# Interface substitutions in an antibody Fv against a PRC-barrel protein

The target was a PRC-barrel domain-containing protein, or possibly a single domain of one. Its site consisted mostly of loops, together with a short helical stretch and a little strand, and mixed acidic with hydrophobic side chains.

Target sequence: MPVTFGREIINREVHDVADDRLGIVTDFTIDIDSGQITNILVMIESDINPQLLPWPTVNGLLSVPVEEIDSVGKVIKLSE

Starting Fv: VH: QITLKESGPTLVKPTQTLTLTCTFSGFSISTGLHIESWIRQPPGKALEWLASIRNNDNKFYNPSLKSRLTVTKDTSKNQVVLTMTNMDPVDTATYYCARVDRRSKFYWGQGTLVTVSS VL: DIQMTQSPSSLSTSVGDRVTITCRASQDIDKYVAWYQQKPGKAPKLLIYDADKLQSGVASRFSGSGSGTDFTFTISSLQPEDVATYFCQQIYNLAFTFGQGTKLEIK

Modelled complex:
């Protein structure tokens, strides 16, 4: 089972299901009780309106649940 | 290259249910982060937003019309369908479907005039 | 519900004149305003998005400005083909509300 370091994911590109670039990973949120990563925080492209996306913003970053991730490779590909 | 075409009845009697279909060409409604929307315009009046639907099937309705509206998606036919119940002559309008990309750009259909009269 | 209050409701001016139309949102909507041109019997044509960005294929005499609640649409030099009704639209949220429109005519 492949694993990686959290810092290797920072600044990785995030693409939607159609392979359109959404932004880059800036941070993660962690459930303090379980230790599980719950969301990736994405700095989205300046020409994207975050209000039209299905995920909320937190401190100006798009908060994407990790359940939305289809694969983690050279880019992080979302299932939506 | 992306086209949207509204189809459905042009004449509806009061109290009947209107069903309009928007057929998309040049892209698939089953992929990507996009929004489909229905908007109407009574003759000589302002545009009025009716409903929106996301690719993940989340739906949003104009609060003043919510009890009368249903929007659904048929990805196998590449279509979005609007249903509006209990039609009244005041609902006479041109009905447009639209696609909104994530950069806030609207792509409009030609519109279809629906007349509600006895 | 975000209300878009547009003014003036109508405007009659001469070819070559500068035209200014304003739109006020009932709340802060950042830059998420679009401006449309609509001619009779036609669907609205997008001119300006994100308050100040010109849509591809649209003449450079059209421009927009503003942020927050106050937005302005400008035609720098009116041409005969610009006779139409113009609308603002908020795209801040999915309840895409519109201004009432400004009917533009040439004297």

Binder residues are marked HC (heavy chain) or LC (light chain), and numbering runs sequentially along each chain rather than by an antibody scheme. In the starting model, CDR-H3 lay against target D16, D20 and D47 to N49. CDR-H1 and CDR-H2 covered target L52 to W55, while the LC met target S46, N49, Q51 and L52.

All structures and changes in binding were computed, and none was confirmed by measurement. Each design was made from the best one so far, the incumbent, and compared with it.

## 1. HC R54I

The HC R54I variant was predicted to leave the Fv less able to bind the target. In CDR-H2, the arginine had donated a hydrogen bond to the backbone of target L52 and rested against target P54. Isoleucine, shorter and without a side-chain donor, only grazed that proline. Losing the bond and the packing together probably accounted for the decline, and the starting Fv remained the incumbent.

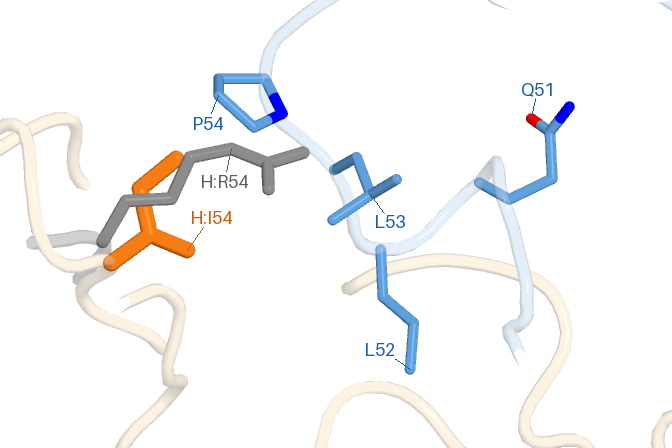
HC R54I, with the old side chain in gray, the new one in orange and target Q51, L52, L53 and P54 in blue. Dashes in these pictures mark polar contacts in a single prediction; the text counts only contacts that most of the models share.

## 2. HC R102D

With HC R102D in place, modelled binding was about the same. This CDR-H3 arginine had formed a salt bridge with target D16, packed against target D20 and I48, and hydrogen-bonded to the backbone of target R21. Aspartate kept only the main-chain hydrogen bond to target N49 and brought a like charge near target D16. Elsewhere, LC Y92 gained a backbone hydrogen bond to target N49, and HC L33 lost contact with target E80.

The contacts did not fully explain why a charge reversal was tolerated, although the arginine may have been contributing little overall. The substitution was not kept.

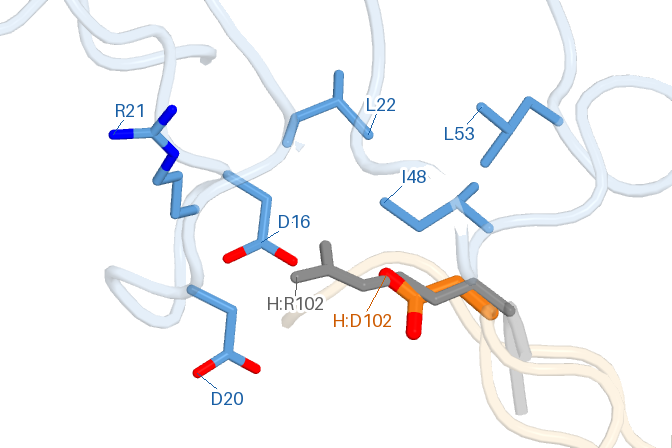
HC R102D beside target D16, D20, R21, L22, I48 and L53.

## 3. HC L33I

Binding was computed for HC L33I, which neither helped nor hurt appreciably. The CDR-H1 leucine had touched target D16, L53, P54, W55 and E80, whereas isoleucine, which branches nearer the backbone, reached only target L53 and W55. HC R102 picked up a hydrogen bond to the backbone of target D20, which may have offset the smaller footprint. The incumbent stood.

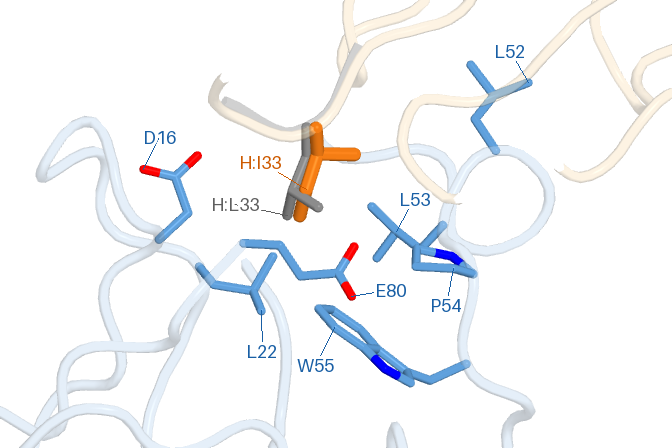
HC L33I among target D16, L22, L52, L53, P54, W55 and E80.

## 4. HC T31I

HC T31I left predicted binding essentially as it was. Threonine at this CDR-H1 position had scarcely reached target V17, while isoleucine settled against target V17 and A18. The nonpolar pairing was chemically reasonable, but perhaps too peripheral to matter. Threonine was retained.

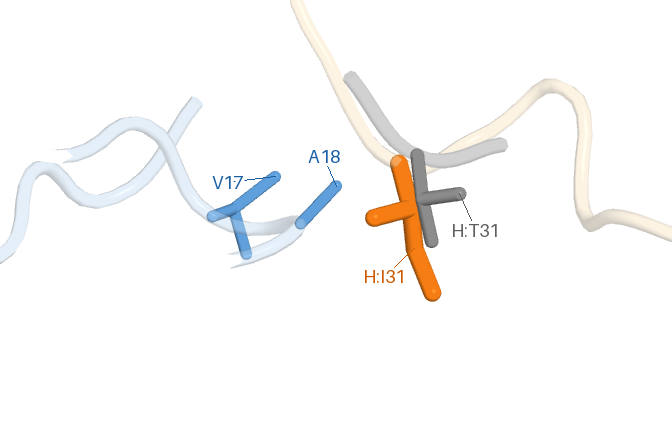
HC T31I next to target V17 and A18.

## 5. HC R102K

The HC R102K variant was predicted to bind the target far better. Where arginine had formed a salt bridge with target D16 alone, lysine paired with both D16 and D20. It kept the packing against target D20 and I48, extended it to target L22 and L53, and preserved the main-chain bond to target N49. The bond to the backbone of target R21 was lost.

Since aspartate had matched arginine, positive charge alone was an unlikely explanation. Lysine's slender chain and compact ammonium group probably fitted the hydrophobic patch and its neighboring acids better than a broad guanidinium group did. This design became the incumbent.

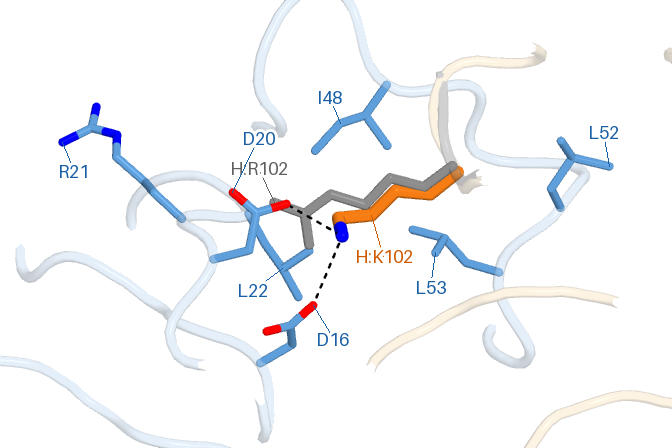
HC R102K with target D16, D20, R21, L22, I48, L52 and L53.

## 6. HC D101S

With HC D101S in place, the Fv was expected to bind less well. Aspartate and serine alike made only glancing contact with target L52, so the interface contacts did not explain the loss. The aspartate may have helped shape CDR-H3 next to HC K102, but that remained conjecture. The substitution was dropped.

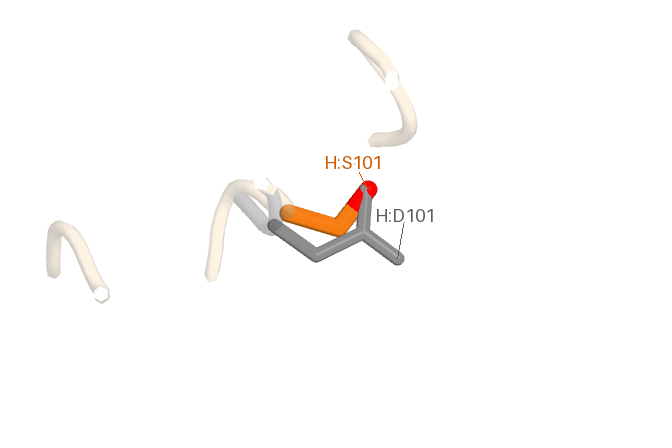
HC D101S, with no target residue near enough to be drawn.

## 7. HC N56S

Binding was modelled for HC N56S, which made little difference. The CDR-H2 asparagine had brushed target P54, and serine brushed target E80 instead. Neither small polar side chain engaged the target substantially, which suggested a position at the fringe of the interface. The incumbent was unchanged.

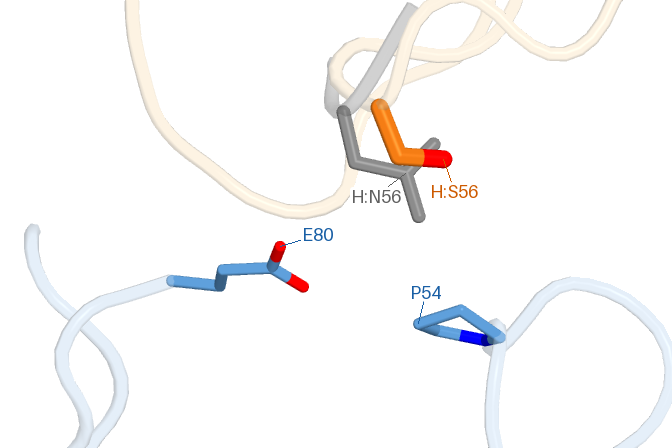
HC N56S near target P54 and E80.

## 8. HC R103L

HC R103L reduced predicted binding. In the incumbent, this CDR-H3 arginine formed salt bridges with target D20 and D47 and lay against target D47 and I48. Leucine preserved the packing but could not pair with the acids, and HC K102 also lost its contact with target L53. A modest aliphatic side chain apparently offered too little in exchange, and the design was set aside.

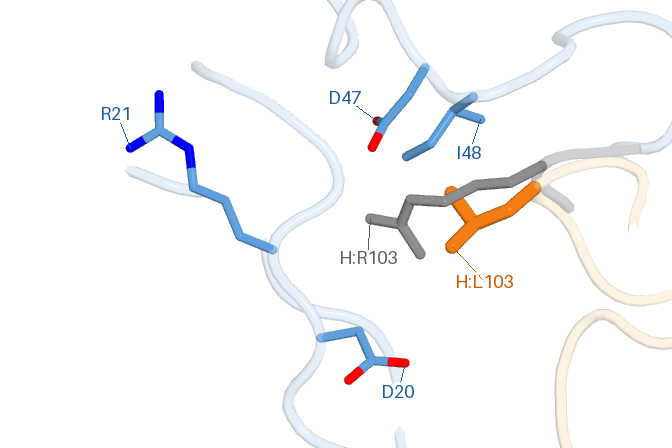
HC R103L alongside target D20, R21, D47 and I48.

## 9. HC K102V

The HC K102V variant was computed to be less able to bind the target. Valine held the main-chain bond to target N49 and made hydrophobic contact with target I48, L52 and L53. It gave up lysine's salt bridges to target D16 and D20, along with the packing against target D20 and L22. Taken with the arginine and aspartate results, this suggested that lysine's advantage lay in combining reach, shape and charge. Lysine stayed.

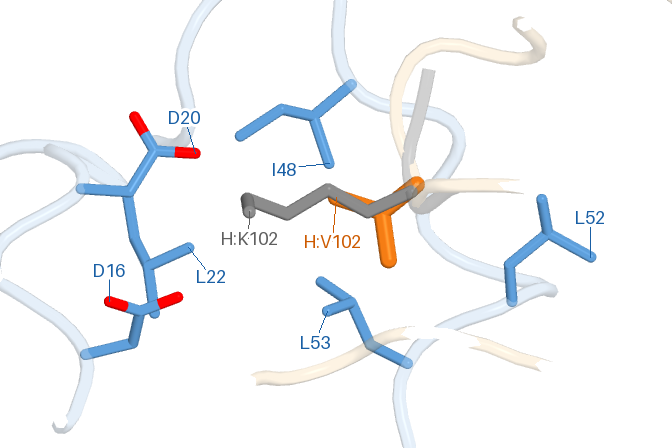
HC K102V amid target D16, D20, L22, I48, L52 and L53.

## 10. HC S104T

With HC S104T in place, modelled binding was worse. The CDR-H3 serine had hydrogen-bonded to target N49, whereas threonine merely pressed against it. Threonine also carries a hydroxyl, so its extra methyl group may have prevented the orientation needed for the bond. The incumbent kept its serine.

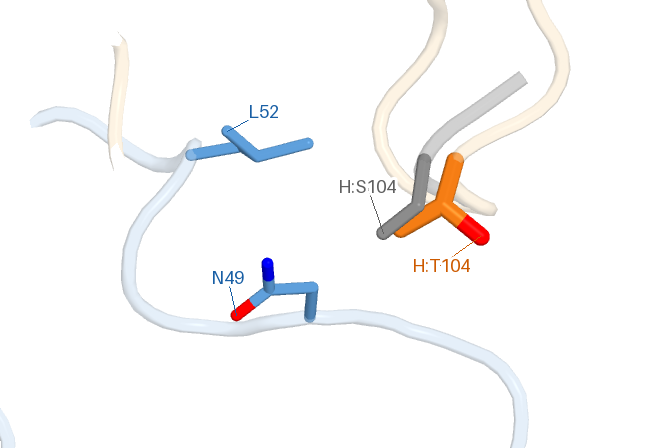
HC S104T beside target N49 and L52.

## 11. HC I35Y

Binding was predicted for HC I35Y, which brought neither a clear gain nor a clear loss. Tyrosine maintained the CDR-H1 isoleucine's packing against target L52 and added a hydrogen bond to that residue's backbone. Meanwhile, HC R54 lost its bonds to the backbone of target L52 and L53 and formed a salt bridge with target E80. The polar interactions seemed to have been exchanged at roughly equal value, and the substitution was not carried forward.

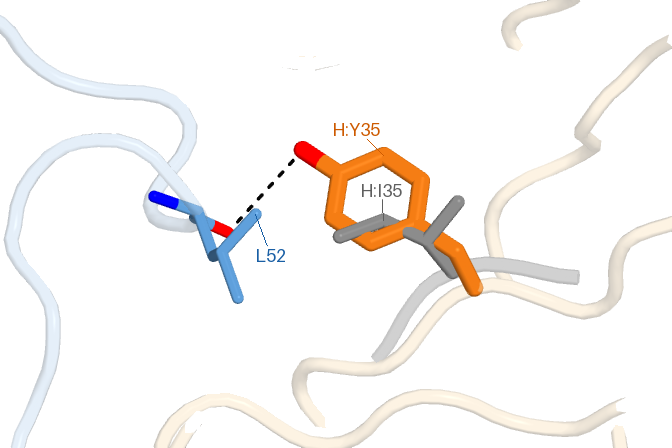
HC I35Y next to target L52.

## 12. HC R103Y

HC R103Y boosted predicted binding. Tyrosine lay against target D47 and I48, as arginine had, but the salt bridges to target D20 and D47 disappeared, as did the contact between HC K102 and target L53.

Leucine had shown the same contact changes with the opposite outcome, so the contacts alone did not explain the gain. A broad, rigid ring may have covered this loop surface more fully than leucine while costing less to desolvate and immobilize than arginine. This design, carrying HC R102K/R103Y, became the incumbent.

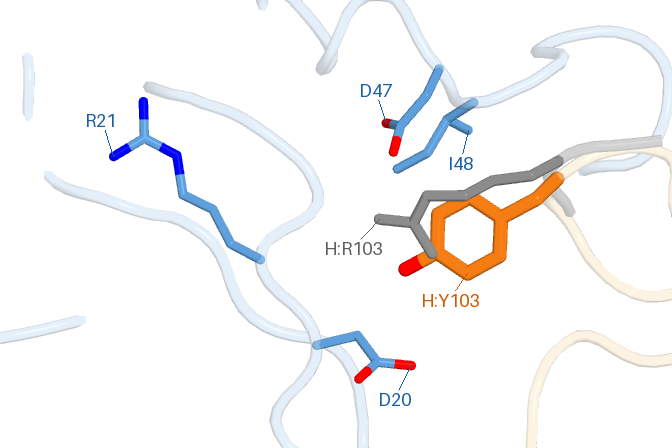
HC R103Y with target D20, R21, D47 and I48.

## 13. HC L33F

The HC L33F variant was expected to leave the Fv less able to bind. Phenylalanine touched the same target residues as the incumbent's leucine (D16, L22, L53, P54, W55 and E80), and HC K102 regained target L53. Nothing in those contacts accounted for the decline. Because isoleucine had been tolerated, albeit in an earlier background, the larger ring may have crowded a space suited to an aliphatic side chain. Leucine was retained.

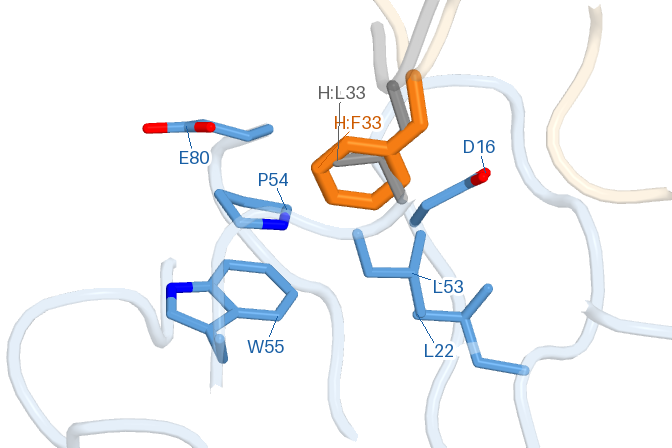
HC L33F among target D16, L22, L53, P54, W55 and E80.

## 14. LC Y92H

With LC Y92H in place, computed binding was about the same. Tyrosine and histidine at this CDR-L3 position both rested against target Q51. Either flat ring appeared adequate for that contact, and the incumbent stood.

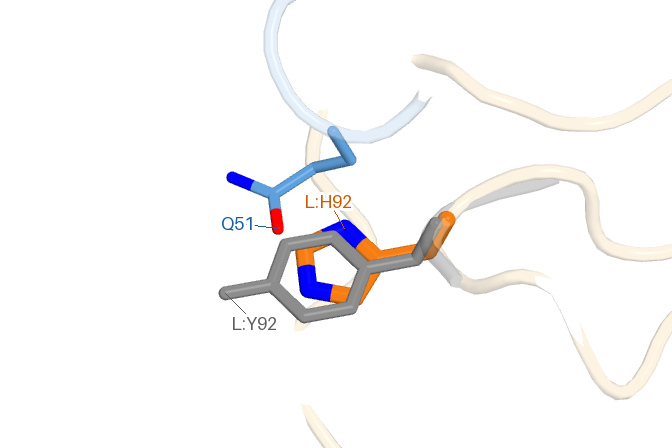
LC Y92H beside target Q51.

## 15. LC I91L

Binding was modelled for LC I91L, which had no clear effect. The hydrogen bond from this CDR-L3 residue's backbone to target N49 persisted, but leucine lost isoleucine's packing against target L52. LC K31 also lost its bond to the backbone of target S46. The lost contacts seemed to contribute little in this setting, and the substitution was not adopted.

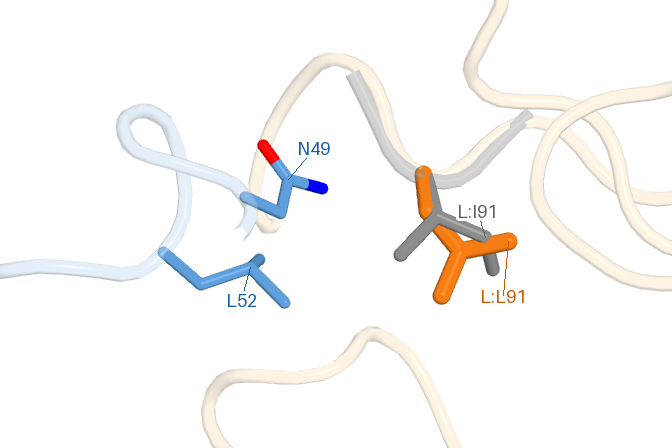
LC I91L near target N49 and L52.

## The final incumbent

The best Fv was design 12, HC R102K/R103Y, with the LC unchanged. It was predicted to bind far better than the starting Fv, and its interface was modelled with confidence.

Final Fv: VH: QITLKESGPTLVKPTQTLTLTCTFSGFSISTGLHIESWIRQPPGKALEWLASIRNNDNKFYNPSLKSRLTVTKDTSKNQVVLTMTNMDPVDTATYYCARVDKYSKFYWGQGTLVTVSS VL: DIQMTQSPSSLSTSVGDRVTITCRASQDIDKYVAWYQQKPGKAPKLLIYDADKLQSGVASRFSGSGSGTDFTFTISSLQPEDVATYFCQQIYNLAFTFGQGTKLEIK

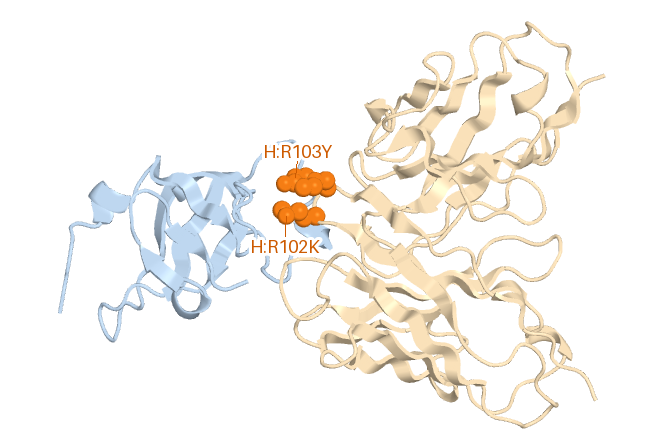
The whole final complex, with the target in pale blue, the binder in pale orange and the HC R102K/R103Y side chains as orange spheres.

## What the target wanted from a binder

The predictions placed the gains in CDR-H3. At HC 102 they favored lysine, which could lie along target L22 and I48 while pairing with target D16 and D20. At HC 103 they favored tyrosine against target D47 and I48, even at the cost of salt bridges.

Around that pair, they favored keeping serine at HC 104 to hydrogen-bond with target N49, and arginine at HC 54 to reach the backbone of target L52 and L53. A medium-sized aliphatic residue suited HC 33 beside target L53 and W55. Aspartate was preferred to serine at HC 101, for reasons the contacts did not reveal. The substitutions tried at HC 31, 35 and 56 and at LC 91 and 92 were tolerated without predicted benefit.

The predictions argued against swapping the long side chains at HC 54, 102 and 103 for shorter aliphatic ones, adding a methyl branch at HC 104, or placing a phenyl ring at HC 33. Throughout, extra contacts and complementary charge were unreliable guides on their own, and the fit of the particular side chain appeared to matter more.